# Nanobody design against a Rhodobacterales nucleoside kinase

Target, nucleoside kinase from Rhodobacterales: MAVPVIHICGWPGSGKATIGRILAQRLGGRLIDNHLSLDPASALFARGDPGHAPLRATIRAAIDAAAIALPPDVPLVVTDALSDDPVDDILFAPTRDLARAREAPLLCVTLDLSADENRRRLADPSRATRAKLTDPHVLDTLRGRHRLLRPPHAVPIDITHLAPDAAAAAILHALDLTQDAGP

Starting nanobody (VHH): QVQLQESGGGSVQPGGSLTLSCAASGYDSSYYVLGWFRQAPGKENEGVAAINWASPRTTYADSVKGRFTISRDNAKDTVYLRMNSLKPEDTAIYYCASKAPSDRDIFDYFYWGQGTQVTVSS

The predicted pose of the binder on its target:
Amino acid sequence: MAVPVIHICGWPGSGKATIGRILAQRLGGRLIDNHLSLDPASALFARGDPGHAPLRATIRAAIDAAAIALPPDVPLVVTDALSDDPVDDILFAPTRDLARAREAPLLCVTLDLSADENRRRLADPSRATRAKLTDPHVLDTLRGRHRLLRPPHAVPIDITHLAPDAAAAAILHALDLTQDAGP
Amino acid sequence: QVQLQESGGGSVQPGGSLTLSCAASGYDSSYYVLGWFRQAPGKENEGVAAINWASPRTTYADSVKGRFTISRDNAKDTVYLRMNSLKPEDTAIYYCASKAPSDRDIFDYFYWGQGTQVTVSS
């Protein structure tokens, strides 16, 4: 059986990419975040430019194809910020398809985070170079308008009071992936 | 600039049918997910149905499954919502929406139409 694909859904600014990187490192796996396709497309086209979406889609398809071809003992961590609606359920399908193509279990996590702590993390200067959301008013609007995607078996993890290492450990525990305990 | 224009709204009796259209311009809609949302007075915005740009993959809210059908005509950059067996609770402003494959790490947002009214009353 192939090792899992782990999906992490969280608000912009929640620290999901940092948590995902730590998780992938502890599992000996790889992280796929949205910036792998977004940033190359944004280097050539503004988000509203007709060229942006086709390039991003092409790059994401190439990343997914390469990820499917990785050895089956390499776990994958996929992070996103999808909402609980029919449109974003379609956008979740590539993650489901990736797990299916790898014949891997799909383990889903939703990161809960208070609005106040989300705003605090959003302001972290370490986010500077990645075209990331930094405006707390835009974040507040997103949180007021949307709910995070919660696939039916998704495990909620409240990270409001957890540093990234502790959040990654909580995820491993909740998914029953704490393999360091001996055998 | 991306523009979405809804049409096909109107008044109908319970049990009746309507088909909404959403014409997209200013981008190649075949690279976006297109969908329908609705908002009734005093209620939150609700996602209704969506369709993938690259394949016939569709999704529906539980409240409309079996009654509504979403489809697309990529040559016309148009998405349709066929609504059958309409009920008074389907009364709402229906908005077409479109989203590129993206996440909410950077200003993720929908492109929205202006809305079209659907009224179901006896």

The target site included helical residues Pro86, Val87, Ile90 and Leu91, a second helical patch around Ala53 and Arg56, and loops carrying Arg47, Ala81 and Leu133. Numbering is sequential along each chain, not by an antibody scheme.

Nothing was measured in the lab: structures and outcomes alike were computed. Each candidate was built on, and compared with, the best design so far, called the template.

## CDR1, CDR3 and the target's Val87 and Ala81

The first candidate was Lys99Leu + Ala100Leu + Ile106Glu, all in CDR3. Lys99 lay against the target's Val87 and Leu91 and formed a salt bridge with Asp88; Ala100 grazed Ala53 and Leu91, and Ile106 had no stable partner. The variant showed greatly reduced predicted binding and could not be placed reliably. Losing the salt bridge may have contributed, though no edit was isolated.

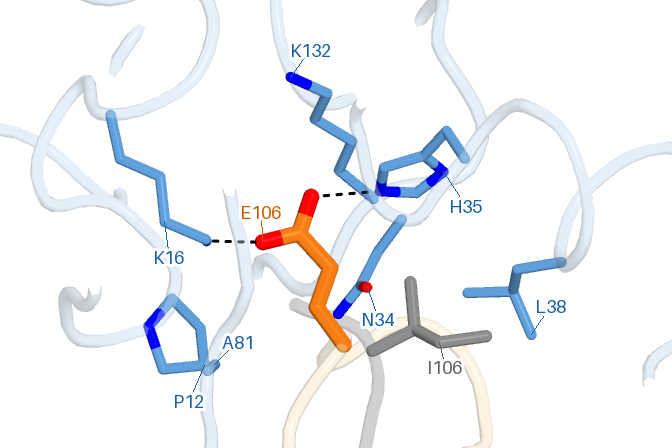
Ile106Glu near target Pro12, Lys16 and Lys132, with the old side chain gray, the new one orange and target residues blue. The close-ups each come from a single predicted structure, whose polar contacts are dashed; the text counts only contacts that most of the models share.

Gly35Asp + Ile106Pro changed a CDR1 glycine that brushed the target's Val87, along with the same CDR3 isoleucine. The modelled hold on the target was much weaker, again without a dependable pose. A charge beside valine could be costly, as could proline's constraint on the loop.

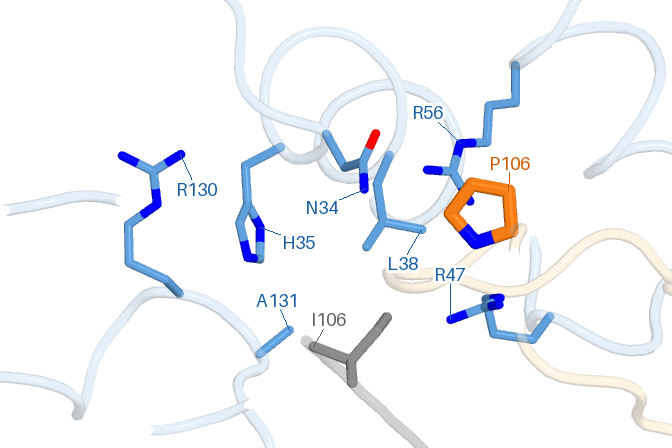
Ile106Pro, laid onto the template's pose, with target Asn34, His35 and Arg47.

Tyr31Phe + Tyr32Ile + Arg104Trp replaced two CDR1 tyrosines resting on the target's Ala53, the first also on Pro54, and an arginine whose backbone hydrogen-bonded to that of Ala81. These edits were predicted to make the nanobody bind far worse. The pose shifted, and Trp104 lay against the target's Lys132 and Leu133 instead. Both CDR1 positions largely lost contact, suggesting that the new packing did not repay the old.

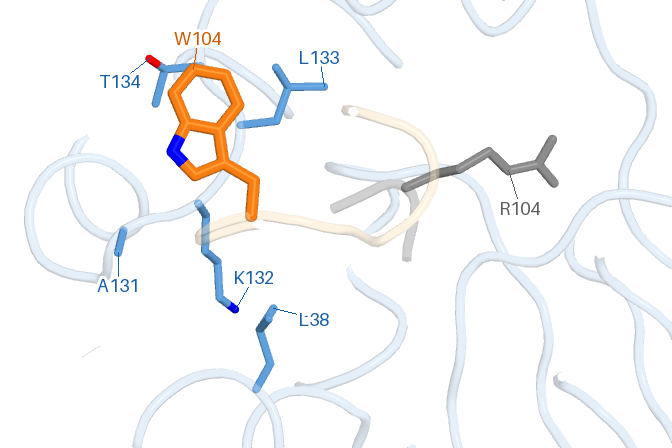
Arg104Trp with target Lys132 and Leu133, the old binder laid onto the new pose.

Tyr31Phe + Arg104Glu revisited two of those positions, on the target's Ala53, Pro54 and Ala81. The pair was computed to reduce affinity. Phe31 kept the tyrosine's contacts, whereas Glu104 lost the backbone bond and only skimmed the target's Pro12 and Lys132, making position 104 the likelier cause.

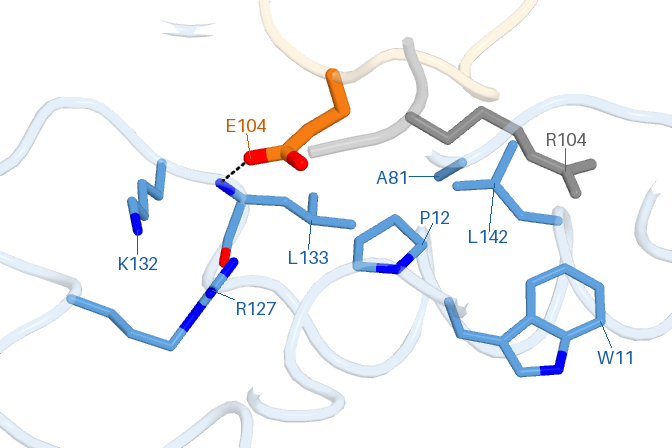
Arg104Glu with target Pro12, Ala81 and Lys132.

Gly35Asp + Phe110Glu altered two residues at the target's Val87, which the glycine brushed and the CDR3 phenylalanine pressed against. The variant showed sharply reduced predicted binding, and no reliable pose emerged. Two new carboxylates probably suited neither the valine nor the target's nearby Asp85 and Asp88.

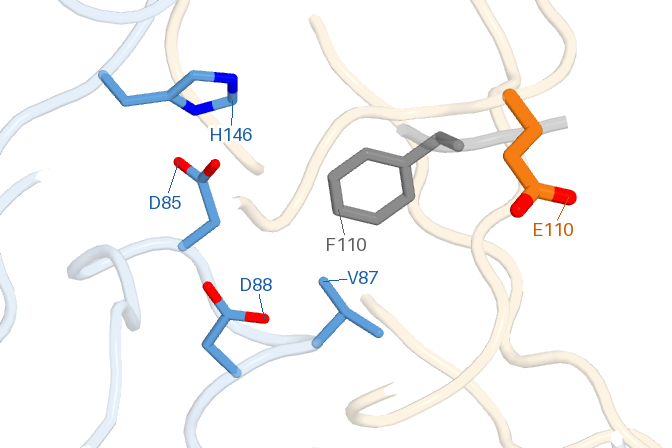
Phe110Glu with target Asp85, Val87 and Asp88.

Asp103Glu + Asp105Pro changed CDR3 residues with only light contacts, the first to the target's Arg56 and the second to Pro12, Lys16 and Ala81. The modelled hold was weaker. Glu103 hydrogen-bonded to the target's His35, but the binder's Arg104 lost its Ala81 bond and approached the like-charged Arg47. The loop may have been bent unfavorably.

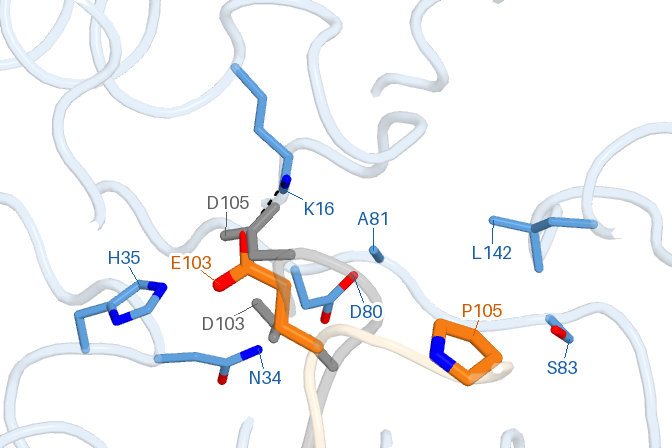
Asp103Glu + Asp105Pro with target Lys16, His35 and Ala81.

## CDR2 and the target's Ile90

Asn52Leu + Asp103Ser + Asp105Leu changed those two lightly engaged aspartates and a CDR2 asparagine lying on the target's Ile90. The edits were predicted to make the nanobody bind far worse. Leu52 stayed on Ile90 and Ser103 met the target's Asn34, but the pose moved and the binder's Arg104 again lost its backbone bond, a plausible part of the cost.

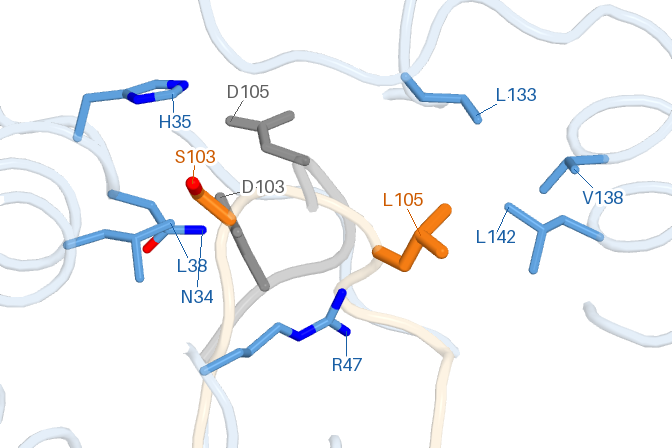
Asp103Ser + Asp105Leu with target Asn34 and Val138, the old binder laid onto the new pose.

Next came Leu34Ile + Arg57Glu + Phe110Leu. Leu34 in CDR1 had no regular contact, and Phe110 lay on the target's Val87. Arg57 in CDR2 touched the target's Ala93 and paired with Asp97, but sat close to Arg96. The combination was computed to enhance affinity and became the template. Glu57 settled against Ile90, while Ile34 and Leu110 made no lasting contact. Relief of repulsion from Arg96 might have helped, but the credit could not be divided.

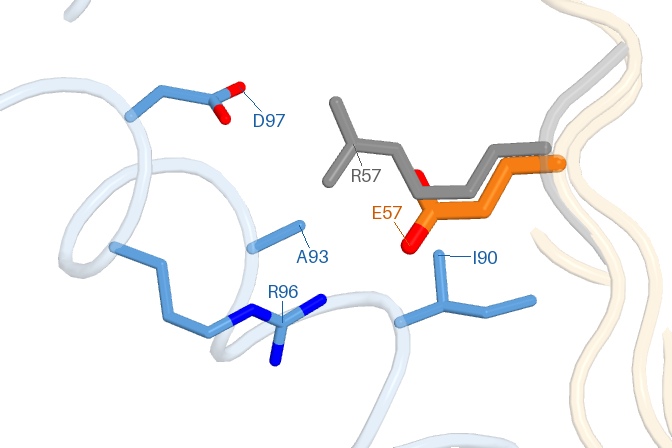
Arg57Glu with target Ile90, Ala93, Arg96 and Asp97.

Asn52Leu + Ser102Ala changed the asparagine on the target's Ile90 and a CDR3 serine that touched Arg56 and hydrogen-bonded to it through its own backbone. The variant showed reduced predicted binding. Ala102 preserved both interactions, but Leu52 scarcely reached Ile90 and the binder's Glu57 left it, pointing tentatively to the CDR2 edit.

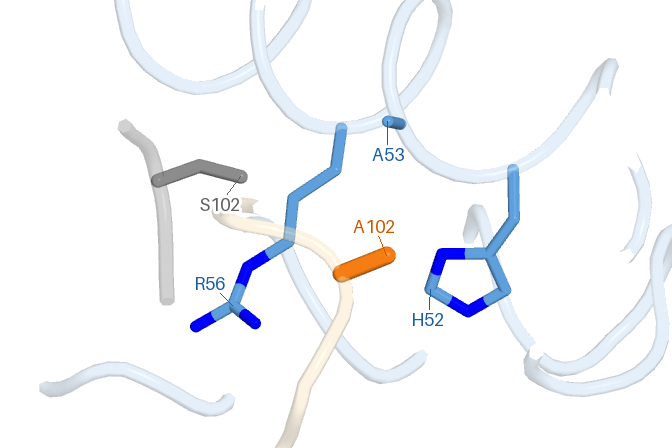
Ser102Ala with target His52, Ala53 and Arg56, the old binder laid onto the new pose.

## CDR3 between the target's Arg56 and Leu142

In Asp103Gly + Phe107Leu, the old aspartate had by now formed a salt bridge with the target's Arg56, and the phenylalanine lay on Leu133 and Leu142. The modelled hold was stronger, and both edits were carried forward. Leu107 kept both leucines and added the target's Pro12, while the binder's Lys99 fitted more closely against Asp88. Gly103 gave up the salt bridge, but its flexibility may have let the loop seat better.

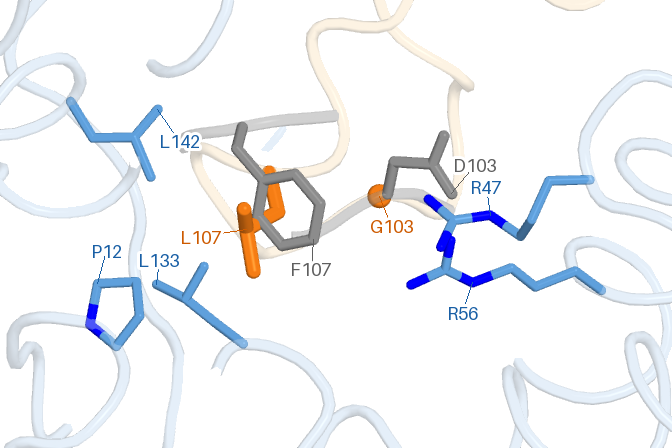
Asp103Gly + Phe107Leu with target Pro12, Arg56, Leu133 and Leu142.

Gly103Ile + Arg104Ile followed. The glycine skimmed the target's Arg56, Leu82 and Leu91. The arginine, though near the like-charged Arg60, touched Leu82 and Pro94 and hydrogen-bonded to Asn34, Ala81 and Leu91. The edits were predicted to make the nanobody bind worse. Ile103 rested on Arg56 and Ile104 kept the Ala81 bond, but the other hydrogen bonds vanished, as did salt bridges from the binder's Glu44 and Asp105. That backbone bond alone was apparently not enough.

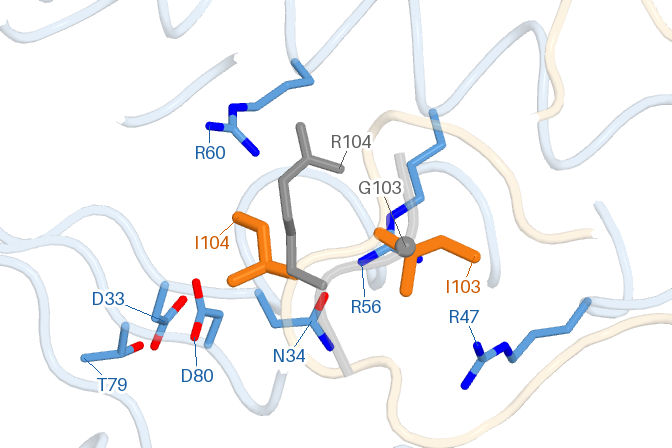
Gly103Ile + Arg104Ile with target Asn34, Arg56 and Asp80.

Asp105Ser + Leu110Thr replaced an aspartate that lay on the target's Ala81 and paired with Lys132, and a leucine just reaching Arg47. The pair was computed to be roughly affinity-neutral, so the template stayed. Ser105 made only glancing contacts and Thr110 no steady ones, suggesting that the Lys132 salt bridge was dispensable.

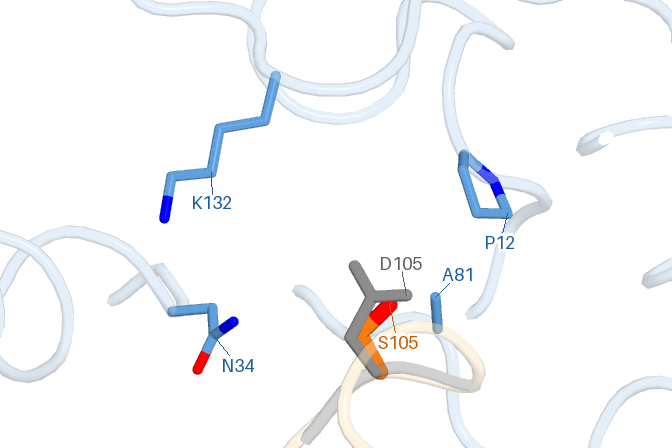
Asp105Ser with target Pro12, Asn34, Ala81 and Lys132.

Thr59Arg + Asp105Trp + Ile106Trp changed that aspartate again, along with two well-connected residues. Thr59 in CDR2 hydrogen-bonded to the target's Pro86 backbone and touched Asp89 and Ile90. Ile106 now nestled among the target's Trp11, Pro12, Ser83, Leu142 and His146, with a backbone bond to Ala81. The variant showed reduced predicted binding. Arg59 gained a salt bridge to Asp89 but neared Arg96, and Trp105 turned toward Leu38 and Arg47. Positions 59 and 106 both lost their hydrogen bonds, perhaps because the larger side chains fitted poorly.

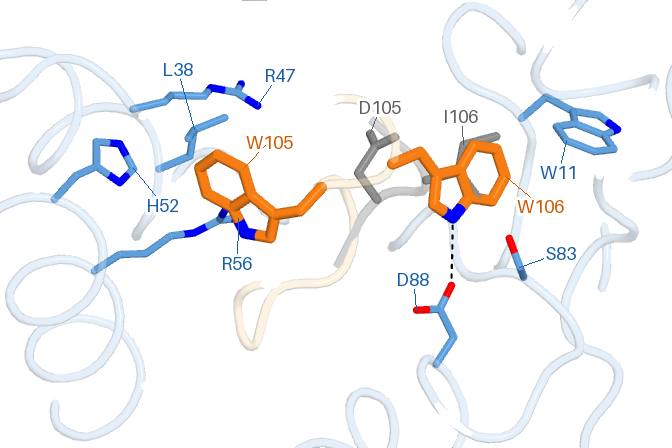
Asp105Trp + Ile106Trp with target Trp11, Leu38, Arg47 and Ser83.

## The target's helices at Arg56 and Pro86

Pro101Val + Ser102Ala changed a CDR3 proline that grazed the target's Leu91 and the serine lying on Arg56 and Ala57. The modelled hold was stronger, and this became the template. Val101 touched the helices only lightly, while Ala102 lay against Arg56 and Arg60. The contacts did not clearly explain the gain. Since Ser102Ala had also appeared in a weaker candidate, its value could not be judged alone.

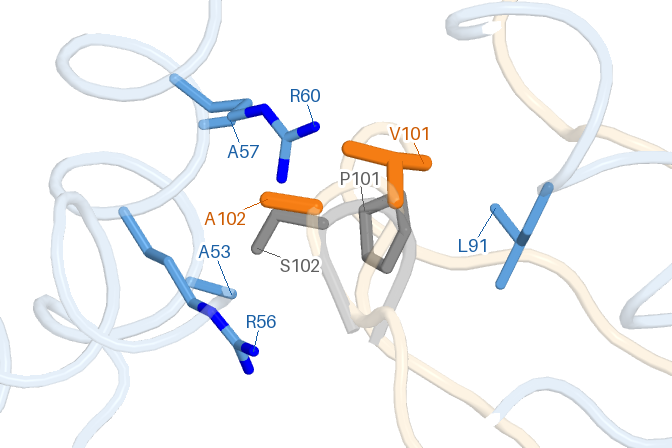
Pro101Val + Ser102Ala with target Arg56, Ala57, Arg60 and Leu91.

Ala50Ser + Tyr109Thr replaced a CDR2 alanine on the target's Pro86 and Val87, and a CDR3 tyrosine that hydrogen-bonded to Asp85 and touched Val87 and His146. The edits were predicted to make the nanobody bind worse. Ser50 added a hydrogen bond to the Pro86 backbone, but Thr109 lost steady contact, and framework contacts with the target's Arg145 and Arg147 disappeared. Losing the tyrosine's reach was the likelier cause.

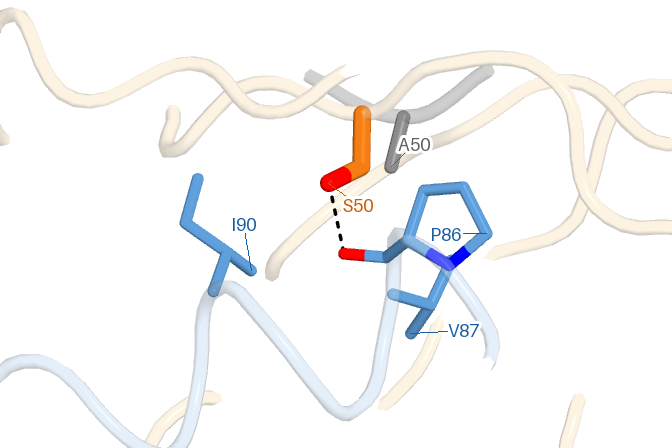
Ala50Ser with target Pro86, Val87 and Ile90.

## The complex as a whole

The best design carried Leu34Ile + Arg57Glu + Pro101Val + Ser102Ala + Asp103Gly + Phe107Leu + Phe110Leu. It was predicted to bind far better than the start, with a confidently modelled interface.

Final nanobody: QVQLQESGGGSVQPGGSLTLSCAASGYDSSYYVIGWFRQAPGKENEGVAAINWASPETTYADSVKGRFTISRDNAKDTVYLRMNSLKPEDTAIYYCASKAVAGRDILDYLYWGQGTQVTVSS

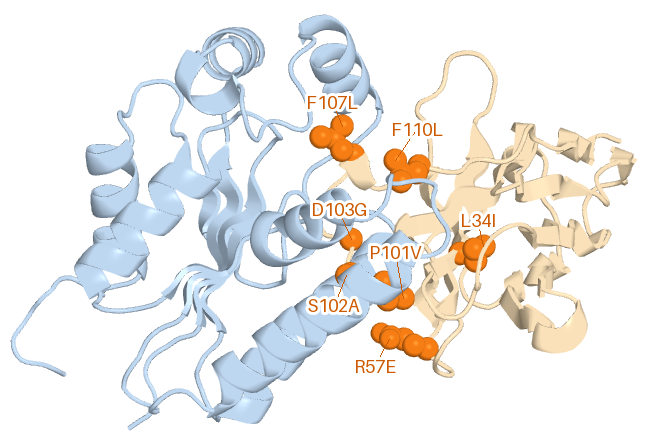
The final complex, with the target pale blue, the binder pale orange and side chains that differ from the start as orange spheres.

The predictions favored covering the target's Pro86, Val87, Ile90 and Leu91 with the binder's Val33, Phe37, Ala50, Asn52 and Thr59, with Tyr31 and Tyr32 on the target's Ala53. Around this largely nonpolar core, they favored keeping Lys99 paired with the target's Asp88, Asp108 with Arg47 and Arg56, Glu44 with Arg147, and Tyr109 with Asp85. Binder position 57, near the target's Arg96, accepted glutamate.

In CDR3, they favored small residues at 102 and 103, Arg104 and Ile106 bonded through their backbones to the target's Ala81, and aliphatic side chains at 106 and 107 against Pro12 and Leu142. Positions 105 and 110 tolerated small polar residues.

They disfavored candidates that put acids beside the target's Val87, leucine at binder position 52, proline or bulk at 105 and 106, or a replacement for Arg104. Because edits always came in groups, these preferences remained inferences.